Client: The target is an Hpt domain-containing protein from Hymenobacter, and both chains here are numbered sequentially.
Target sequence: MLARGRVRQNASAPPAPPTTTTIMVFSSPHPAPEVPLYHFDRLGRLGQNPAVVREIKALFVQLVPGQVRELKLAVEAGEWLAAEQGAHSLKSMFGNLGMDEIVAQLRQVEDLARQGTDQRQQQLIVQAIDHTATVVAQCFTQDLQPAH
Starting nanobody, the first working design: DVQLVESGGGLVQAGGSLRLSCAASGFTSSYYIDYWGRQAPGKGREWVSGIVSLSSSTAYASSVKGRFTISRDNAKNTLYLQMNNLKPEDTALYYCVKIDLERLFFSDSDDAFEYWGQGTQVTVSS

This is the structural model for those sequences.
């Protein structure tokens, strides 16, 4: 939760909202209503600045797949303190991207790791998180490519 | 402790140039946003220009595009704003801001992630 006043009272953001990315995400002609895989609305003015959004995507690509891999290895090895800490650390990044299902999954892994139980269930959850993180990283990598 | 110190302001005639510096100390994150803002007397704060750490991508407010250039010297941990063709409406207190993206995204506490300098005055006479 980013309820701190400092986040909402940051210096003035650039005036132009990043409408192109939003249009691409929401213009898909799917027959069922889909929640976007990610969004930047929780970042307030920062999420409206295209240069900031690009930096956030770059940060995700650089760090998150590796951190998910370390979490996966910790669960596989039964290293419960490392698994608890790794799941805890990832919640903020995914939460800031509006990915609440993954945050709930990370909380579940965090709780099970704290108890030192249900290793197989933790492995399945982390595998699902890893798949989604890989898809998002691929999307962000494509978005970061320079336009010709 | 993180500290940002601006310098390089002063009095200059219209059409002139100034280069502002913002020296950072105590900052260790590799992922951050640097920007310059300004505040003219009796007006709200205005974002002027920003640069992001990883890509070094820059952005400018429309009022300064083509006249101002933001840059960063990583060896000196110093942010710059080169201001050319200055106009009386550029008169303001200019301040630098650093946003620590690692603290913003990986912290689950109320830790500060935004640091401000005290500002340096730029006055452009007609």
């Amino acid at each position: 939760m980013l309820a701190r006043g400092r986040v909402r009272q940051n210096a003035s953001a650039p005036p132009a909202p990043p409408t192109t990315t939003t249009i691409m995400v929401f213009s898909s002609p799917h027959p069922a209503p889909e929640v976007p895989l990610y969004h930047f609305d929780r970042l307030g003015r920062l999420g409206q600045n295209p240069a900031v959004v690009r930096e956030i995507k770059a940060l995700f690509v650089q760090l998150v797949p590796g951190q998910v891999r370390e979490l996966k290895l910790a669960v596989e090895a039964g290293e419960w303190l490392a698994a608890e800490q790794g799941a805890h650390s990832l919640k903020s990044m995914f939460g800031n991207l509006g990915m609440d299902e993954i945050v709930a999954q990370l909380r579940q892994v965090e709780d099970l790791a704290r108890q030192g139980t249900d290793q197989r269930q933790q492995q399945l959850i982390v595998q699902a998180i890893d798949h989604t993180a890989t898809v998002v990283a691929q999307c962000f990598t494509q978005d970061l490519q320079p336009a010709h | 402790d993180v500290q940002l110190v601006e310098s390089g302001g002063g009095l200059v005639q219209a059409g002139g140039s100034l280069r502002l510096s913002c020296a950072a100390s105590g900052f260790t994150s590799s992922y951050y946003i640097d920007y310059w803002g300004r505040q003219a007397p009796g007006k709200g704060r205005e974002w002027v220009s920003g640069i992001v750490s990883l890509s070094s991508s820059t952005a400018y407010a429309s009022s300064v595009k083509g006249r101002f250039t933001i840059s960063r010297d990583n060896a000196k941990n110093t942010l710059y704003l080169q201001m050319n063709n200055l106009k009386p409406e550029d008169t303001a207190l200019y301040y630098c801001v650093k946003i620590d993206l690692e603290r913003l995204f990986f912290s689950d506490s109320d830790d500060a992630f935004e640091y401000w300098g005290q500002g340096t005055q730029v006055t452009v006479s007609s």
Every structure and every binding outcome below is inferred by computation; nothing has been measured. The first variant is V52K+D108L+E114H, with one edit in CDR2 and two in CDR3. How does it do?

Consultant: It comes out behind in the prediction, so the working design stays as it is. There, Val52 packs against the target's Ala51 and Glu55, Asp108 only grazes His88 and Ser92, and Glu114 lies near Ala11. The variant gives no pose reliable enough to show what replaces those contacts. Lysine could in principle attract Glu55, but three edits came together, so the loss can't be pinned on any one of them.

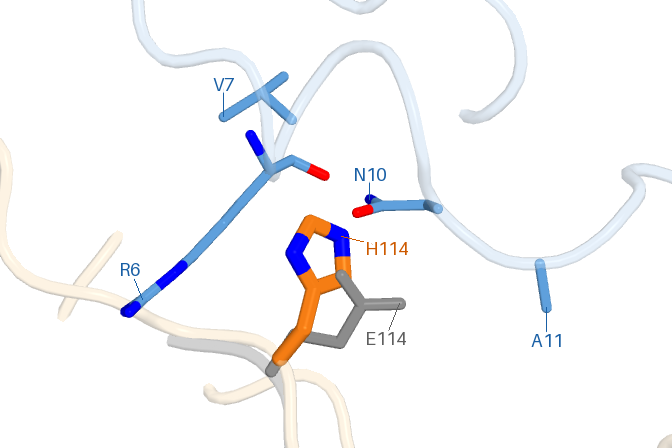
Close-up of E114H, laid onto the earlier design's pose, with the old side chain gray, the new one orange and target residues Arg6, Val7, Asn10 and Ala11 blue. Throughout, dashed lines are the polar contacts of just the one model drawn; some don't hold up in repeat predictions, and the text doesn't count them.

Client: Next is L54V, a single edit in CDR2 that trims one hydrophobic side chain to a smaller one.

Consultant: The predicted effect is negative, and Leu54 stays. This leucine packs on the target's Glu55, and its backbone also hydrogen-bonds to that residue. The valine version has no dependable pose, so its contacts are unknown. A smaller side chain offers less surface for packing, which may be part of the reason.

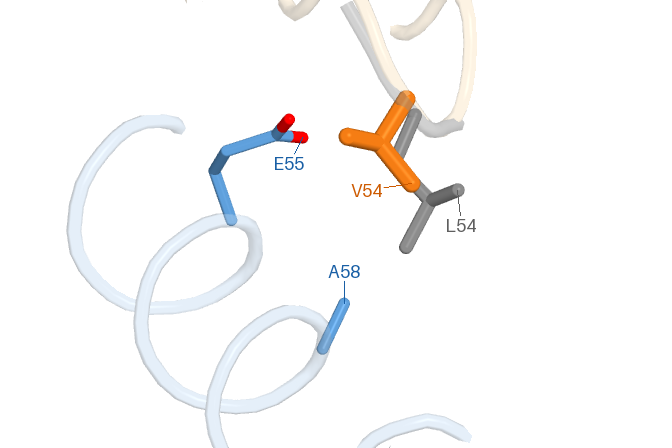
Close-up of L54V, laid onto the earlier design's pose, with target residues Glu55 and Ala58.

Client: The same trim can be made in CDR3. What about L101V?

Consultant: This variant scores below the working design, which keeps Leu101. That leucine also packs on Glu55, using the carbon-rich part of the glutamate rather than its charge. No trustworthy pose emerges for Val101. Again, the likeliest reading is that the shorter side chain covers less of the target.

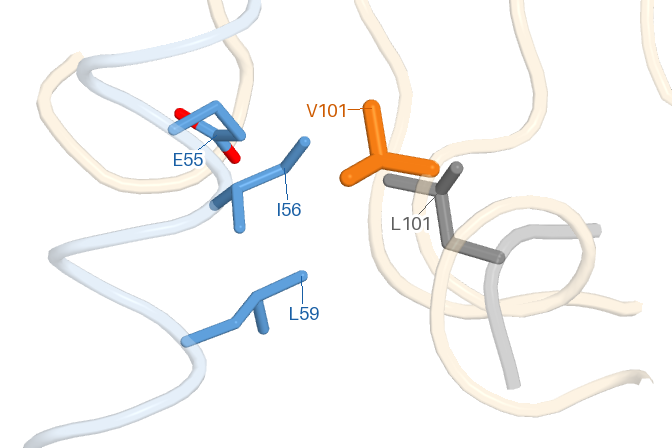
Close-up of L101V, with target residues Glu55, Ile56 and Leu59.

Client: Now a pair, Y31L+D108T: an aromatic residue in CDR1 becomes aliphatic, and a charged one in CDR3 becomes neutral.

Consultant: A predicted loss, and neither edit is kept. Tyr31 packs on the target's Leu59 and Gln62, while Asp108 makes only marginal contact with His88 and Ser92. The variant's pose is too uncertain to read. Losing the aromatic ring at 31 could matter, since that residue has the firmer contacts, but the pair doesn't separate the two effects.

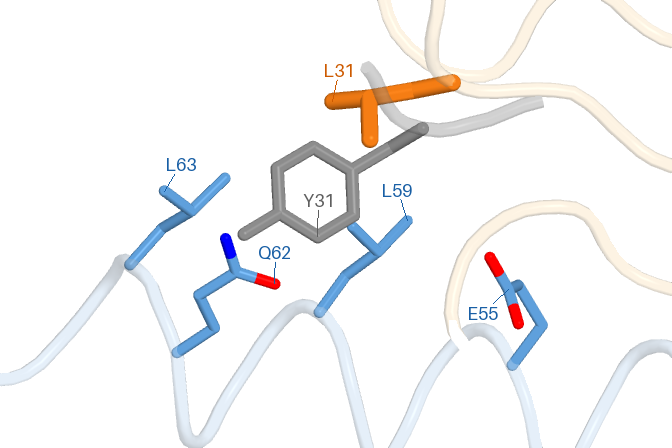
Close-up of Y31L, with target residues Glu55, Leu59, Gln62 and Leu63.

Client: F105L swaps an aromatic side chain for an aliphatic one in the middle of CDR3. Which way does it go?

Consultant: It comes out ahead in the prediction and becomes the working design. Phe105 packs on the target's Ile56, Leu59, Met93 and Asn96, and Leu105 still touches all four. Its backbone now also hydrogen-bonds to Asn96 and to the backbone of Met93. The whole pose shifts, and Leu101 picks up packing on Leu59. A plausible reason is that leucine fills this mostly hydrophobic site with less bulk.

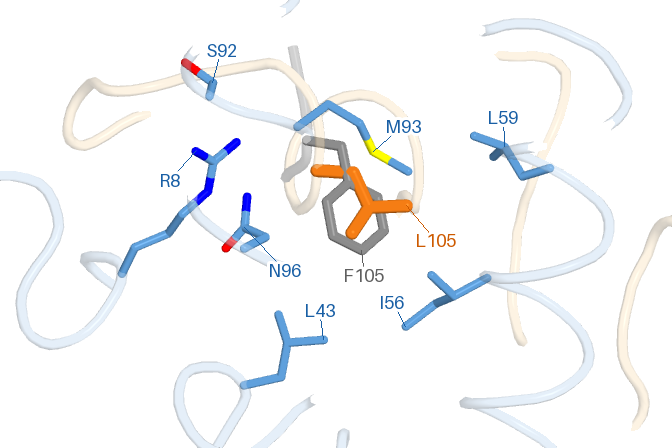
Close-up of F105L, with target residues Arg8, Leu43, Ile56, Leu59, Ser92, Met93 and Asn96.

Client: Position 101 comes up again, this time with a larger side chain: L101F.

Consultant: The predicted loss is large, so Leu101 remains. In the current pose it packs on both Glu55 and Leu59. With phenylalanine there is no confident arrangement to inspect. Valine also lost here, in the earlier design, so both a smaller and a larger hydrophobic residue are disfavored. That suggests a site that is sensitive to size.

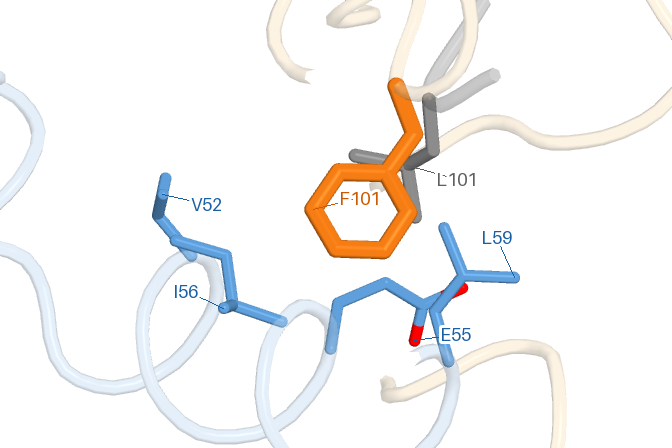
Close-up of L101F, with target residues Val52, Glu55, Ile56 and Leu59.

Client: I99F makes a similar change nearer the start of CDR3. Does the extra size help there?

Consultant: No, it scores far below the working design, and Ile99 is retained. The isoleucine packs on the target's Leu46. The phenylalanine variant yields no pose firm enough to say where the ring goes. Both residues are hydrophobic, so bulk or shape is a likelier problem than polarity.

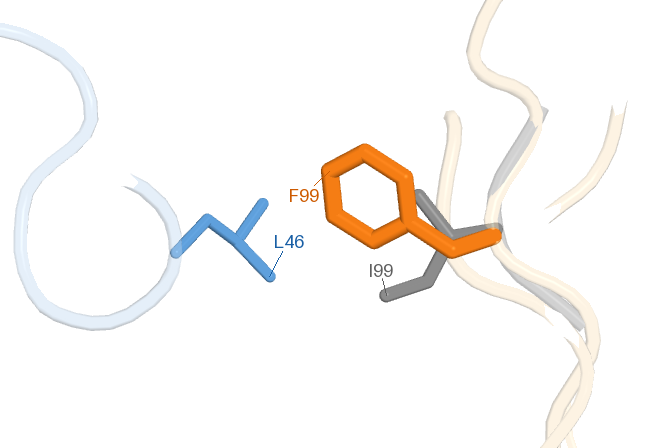
Close-up of I99F, laid onto the earlier design's pose, with target residue Leu46.

Client: Back to CDR2 with V52T, which exchanges a hydrophobic side chain for a polar one of similar size.

Consultant: This is a predicted gain, and Thr52 is carried forward. Val52 could only pack, on Ala51 and Glu55. Thr52 still packs on Glu55 and adds a hydrogen bond to it. Nearby, Ser55 of the binder gains a hydrogen bond to the same glutamate, though Leu54 loses its packing there. Threonine's hydroxyl probably suits a charged neighbor better than valine's purely hydrocarbon side chain.

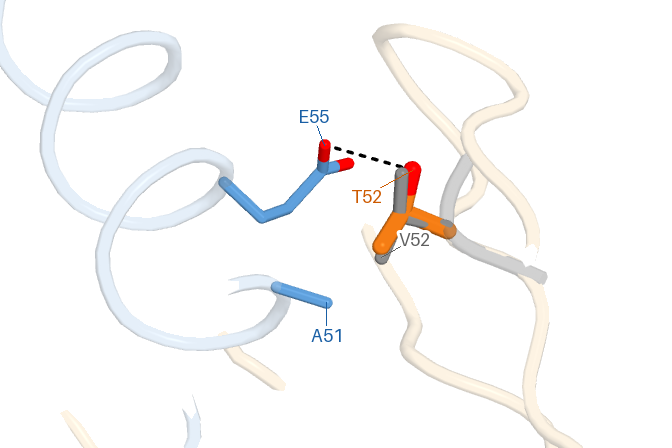
Close-up of V52T, with target residues Ala51 and Glu55.

Client: The next variant, T52P+L105I, touches both of the positions edited most recently.

Consultant: It comes out far behind in the prediction, and the working design is unchanged. Pro52 still packs on Glu55 but loses the hydrogen bond, as expected of a side chain with no polar group. Ile105 keeps Ile56, Met93 and the backbone hydrogen bond to Asn96, but loses its packing on Asn96 and the backbone pairing with Met93. The pose moves too, and the pair leaves open which edit costs more.

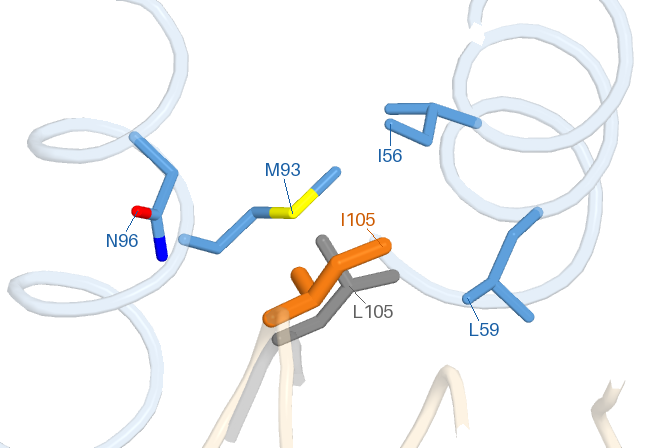
Close-up of L105I, with the old binder laid onto the new pose and target residues Ile56, Leu59, Met93 and Asn96.

Client: L105R+F106L changes two neighbors in CDR3, one to a charged residue and the other to a smaller hydrophobic one.

Consultant: The predicted effect is strongly negative, so Leu105 and Phe106 both stay. Leu105 sits against Ile56, Met93 and Asn96, while Phe106 packs on Leu59, Val64, Gln67 and Met93. No reliable pose shows what the new residues do. Placing arginine's charge among hydrophobic target residues is a reasonable suspect, but F106L may contribute as well.

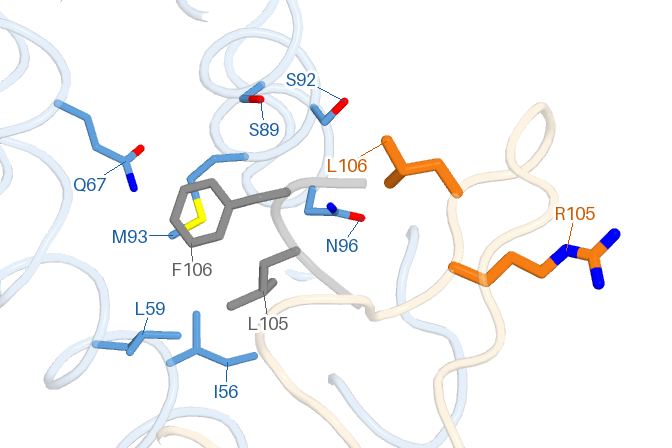
Close-up of L105R and F106L, laid onto the earlier design's pose, with target residues Ile56, Leu59, Gln67, Ser89, Ser92, Met93 and Asn96.

Client: What happens when L105I is made alone?

Consultant: It scores far below the working design, which keeps Leu105. Ile105 still packs on Ile56 and Met93, gains Leu59 and holds the backbone hydrogen bond to Asn96. It loses the backbone pairing with Met93, and Tyr31 lets go of Gln62 and Leu63. Leucine and isoleucine match in size and polarity, so side-chain shape is the likely difference. The edit is costly by itself, which leaves the share due to T52P unresolved.

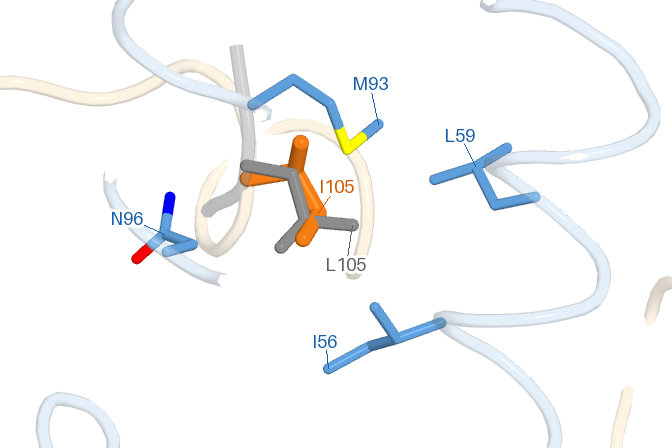
Close-up of L105I, with target residues Ile56, Leu59, Met93 and Asn96.

Client: S107G removes a small polar side chain in CDR3. Does the design miss it?

Consultant: Apparently not: the variant comes out ahead in the prediction and becomes the working design. Ser107 only brushes the target's Ser92, whereas Gly107 forms a backbone hydrogen bond to Asn96. As the pose shifts, Leu54 reaches Leu59, Leu104 reaches Ile56 and Leu105 reaches Leu97. In exchange, Ser53 gives up its hydrogen bonds to Glu55, and Tyr31 its packing on Gln62. Glycine's flexibility may help the loop settle.

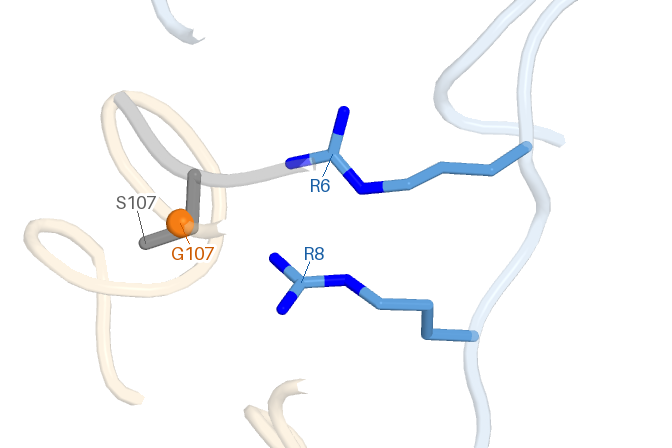
Close-up of S107G, with the old binder laid onto the new pose and target residues Arg6 and Arg8.

Client: Y35E+T52H+F106L spreads its edits over all three CDRs. What is the verdict?

Consultant: A large predicted loss, and none of the three is adopted. Glu35 does form a salt bridge with the target's Arg45, and His52 hydrogen-bonds to Glu55 while still packing on it. However, Phe106 had packed on Leu63, Val64, Gln67 and Met93, and Leu106 holds no steady contact. Leu54 also loses its hold on Glu55, Ala58 and Leu59. The lost packing may outweigh the new polar contacts, though the edits can't be judged separately.

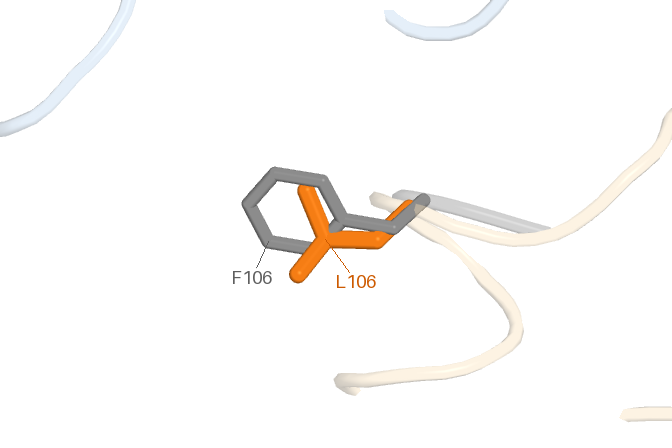
Close-up of F106L, with the old binder laid onto the new pose and no target residue close enough to be drawn.

Client: T52W puts a large aromatic side chain at the CDR2 position where threonine now sits.

Consultant: The variant scores far below the working design, and Thr52 stays. Trp52 actually packs on both Ala51 and Glu55, where threonine packs only on Glu55 in this pose. The surroundings rearrange, though: Ile33 loses Glu55, Leu104 loses Ile56 and Leu105 loses Leu59. Tryptophan's bulk probably forces that shift, so more contact at one position doesn't mean a better interface.

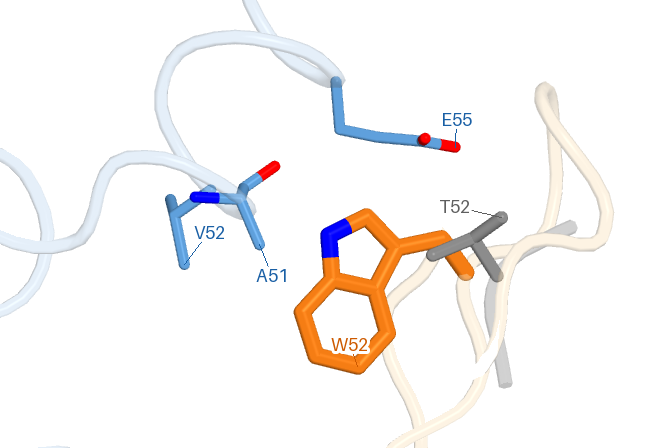
Close-up of T52W, with target residues Ala51, Val52 and Glu55.

Client: S30K+L54V adds a positive charge in CDR1 and brings back the valine edit in CDR2. Does the new setting matter?

Consultant: This time there is a predicted gain, and both edits are carried forward. The contacts don't explain it. Lys30, like Ser30, has no steady contact with the target. Val54 keeps what Leu54 had, namely a backbone hydrogen bond to Glu55 and packing on Ala58 and Leu59, while Tyr31 loses a hydrogen bond to Gln62. L54V lost when made alone in the starting design, so its value may depend on the surroundings or on Lys30.

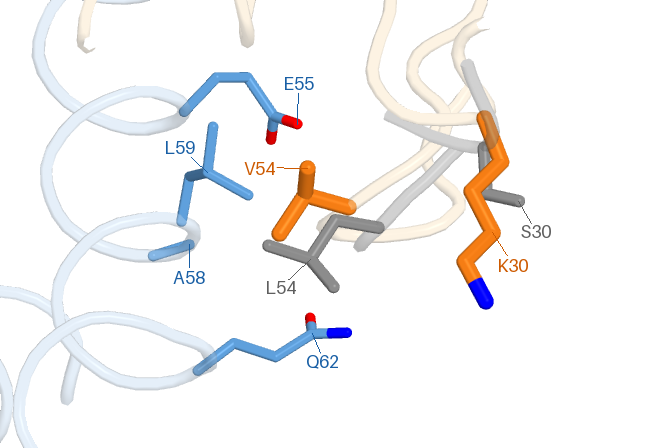
Close-up of S30K and L54V, with target residues Glu55, Ala58, Leu59 and Gln62.

Client: Y31M replaces the CDR1 aromatic with a flexible hydrophobic side chain.

Consultant: The predicted effect is strongly negative, so Tyr31 remains. Met31 packs on Leu59 and Leu63 just as tyrosine does, so the damage shows elsewhere. Leu104 loses Ile56, Leu105 loses Leu97, and Gly107 loses its backbone hydrogen bond to Asn96. Methionine lacks an aromatic ring, which may be why it can't hold the same pose.

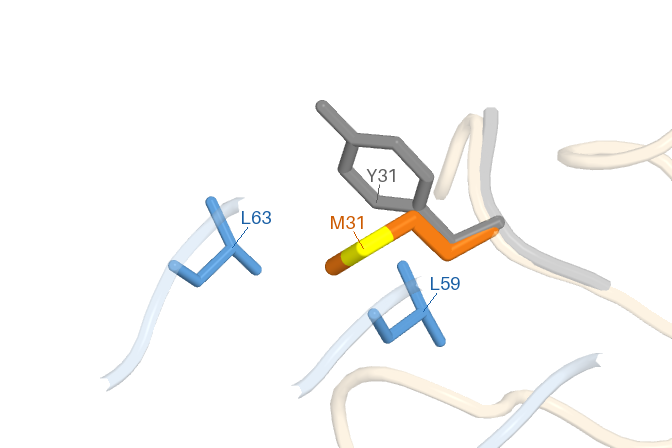
Close-up of Y31M, with the old binder laid onto the new pose and target residues Leu59 and Leu63.

Client: Y31F+I33Y+F113Y keeps position 31 aromatic, makes 33 aromatic and adds a hydroxyl at 113.

Consultant: It comes out ahead in the prediction, and all three edits enter the working design. Phe31 packs on Glu55, Ala58, Leu59, Gln62 and Leu63, a wider patch than Tyr31 covered. Tyr33 keeps Val52, adds Leu46 and hydrogen-bonds to Asn49, though it gives up Glu55. Tyr113 trades Leu46 for Arg6, and Lys30 now hydrogen-bonds to Gln62. Tyr33's pairing of ring and hydroxyl suits its mixed surroundings, but the gain belongs to the set.

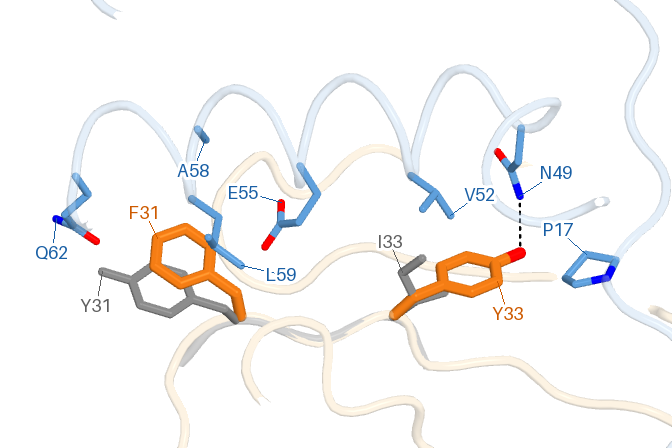
Close-up of Y31F and I33Y, with the old binder laid onto the new pose and target residues Pro17, Asn49, Val52, Glu55, Ala58, Leu59 and Gln62.

Client: And Y32K+L104D, which introduces a positive charge in CDR1 and a negative one in CDR3?

Consultant: It scores far below the working design, and neither edit is kept. Lys32 stays as marginal to Glu55 as Tyr32 was. Leu104 packs on Arg6 and Leu43, whereas Asp104 has only a backbone hydrogen bond to Asn96. Phe31 also loses Leu63. Swapping a hydrophobic side chain for a charged one probably sacrifices useful packing, although the two edits aren't separated.

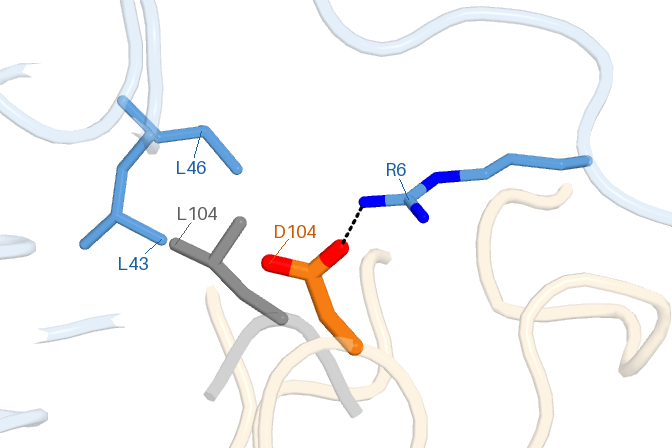
Close-up of L104D, with target residues Arg6, Leu43 and Leu46.

Client: Which design is the overall best, then, and what does this target want from a binder?

Consultant: The best is the working design that carries Y31F+I33Y+F113Y, and it is predicted to be far better than the start.
Final sequence: DVQLVESGGGLVQAGGSLRLSCAASGFTSKFYYDYWGRQAPGKGREWVSGITSVSSSTAYASSVKGRFTISRDNAKNTLYLQMNNLKPEDTALYYCVKIDLERLLFGDSDDAYEYWGQGTQVTVSS

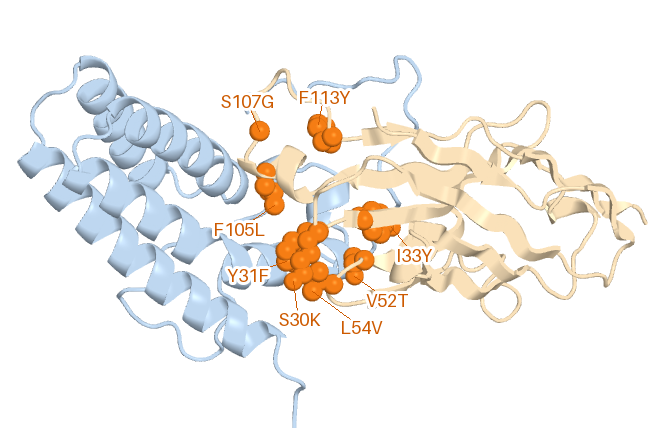
The whole final complex, with the target pale blue, the binder pale orange and the side chains that differ from the start shown as orange spheres.

Consultant: The predictions favor a hydrophobic core from CDR3, with CDR1 and CDR2 gathered around the target's Glu55. At 105, leucine is preferred: it beats phenylalanine, and isoleucine alone loses heavily. Leu101 is better than either valine or phenylalanine, and Ile99 better than phenylalanine. Phe106 covers Leu59, Leu63, Val64, Gln67 and Met93, and both variants that shrink it to leucine fail, though always alongside other edits. Leu104 also looks worth keeping, with the same caution.

Around Glu55, a small side chain that can hydrogen-bond works best at 52. Threonine beats valine and tryptophan, while lysine, proline and histidine appear only in losing combinations. Ser53, Val54 and Ser55 add hydrogen bonds to the same glutamate. Valine at 54 is favored only in the later setting, together with Lys30.

An aromatic residue suits 31, where methionine loses alone and leucine loses in a pair. Tyr33 and Tyr113 belong to a winning set but are untested singly. Glycine at 107 is favored on its own evidence.

What to avoid is extra bulk at 52, 99 or 101, and probably charge at 104 or 105. A new salt bridge or a wider local contact is no guarantee either, because variants with each still fall behind when the rest of the interface loosens.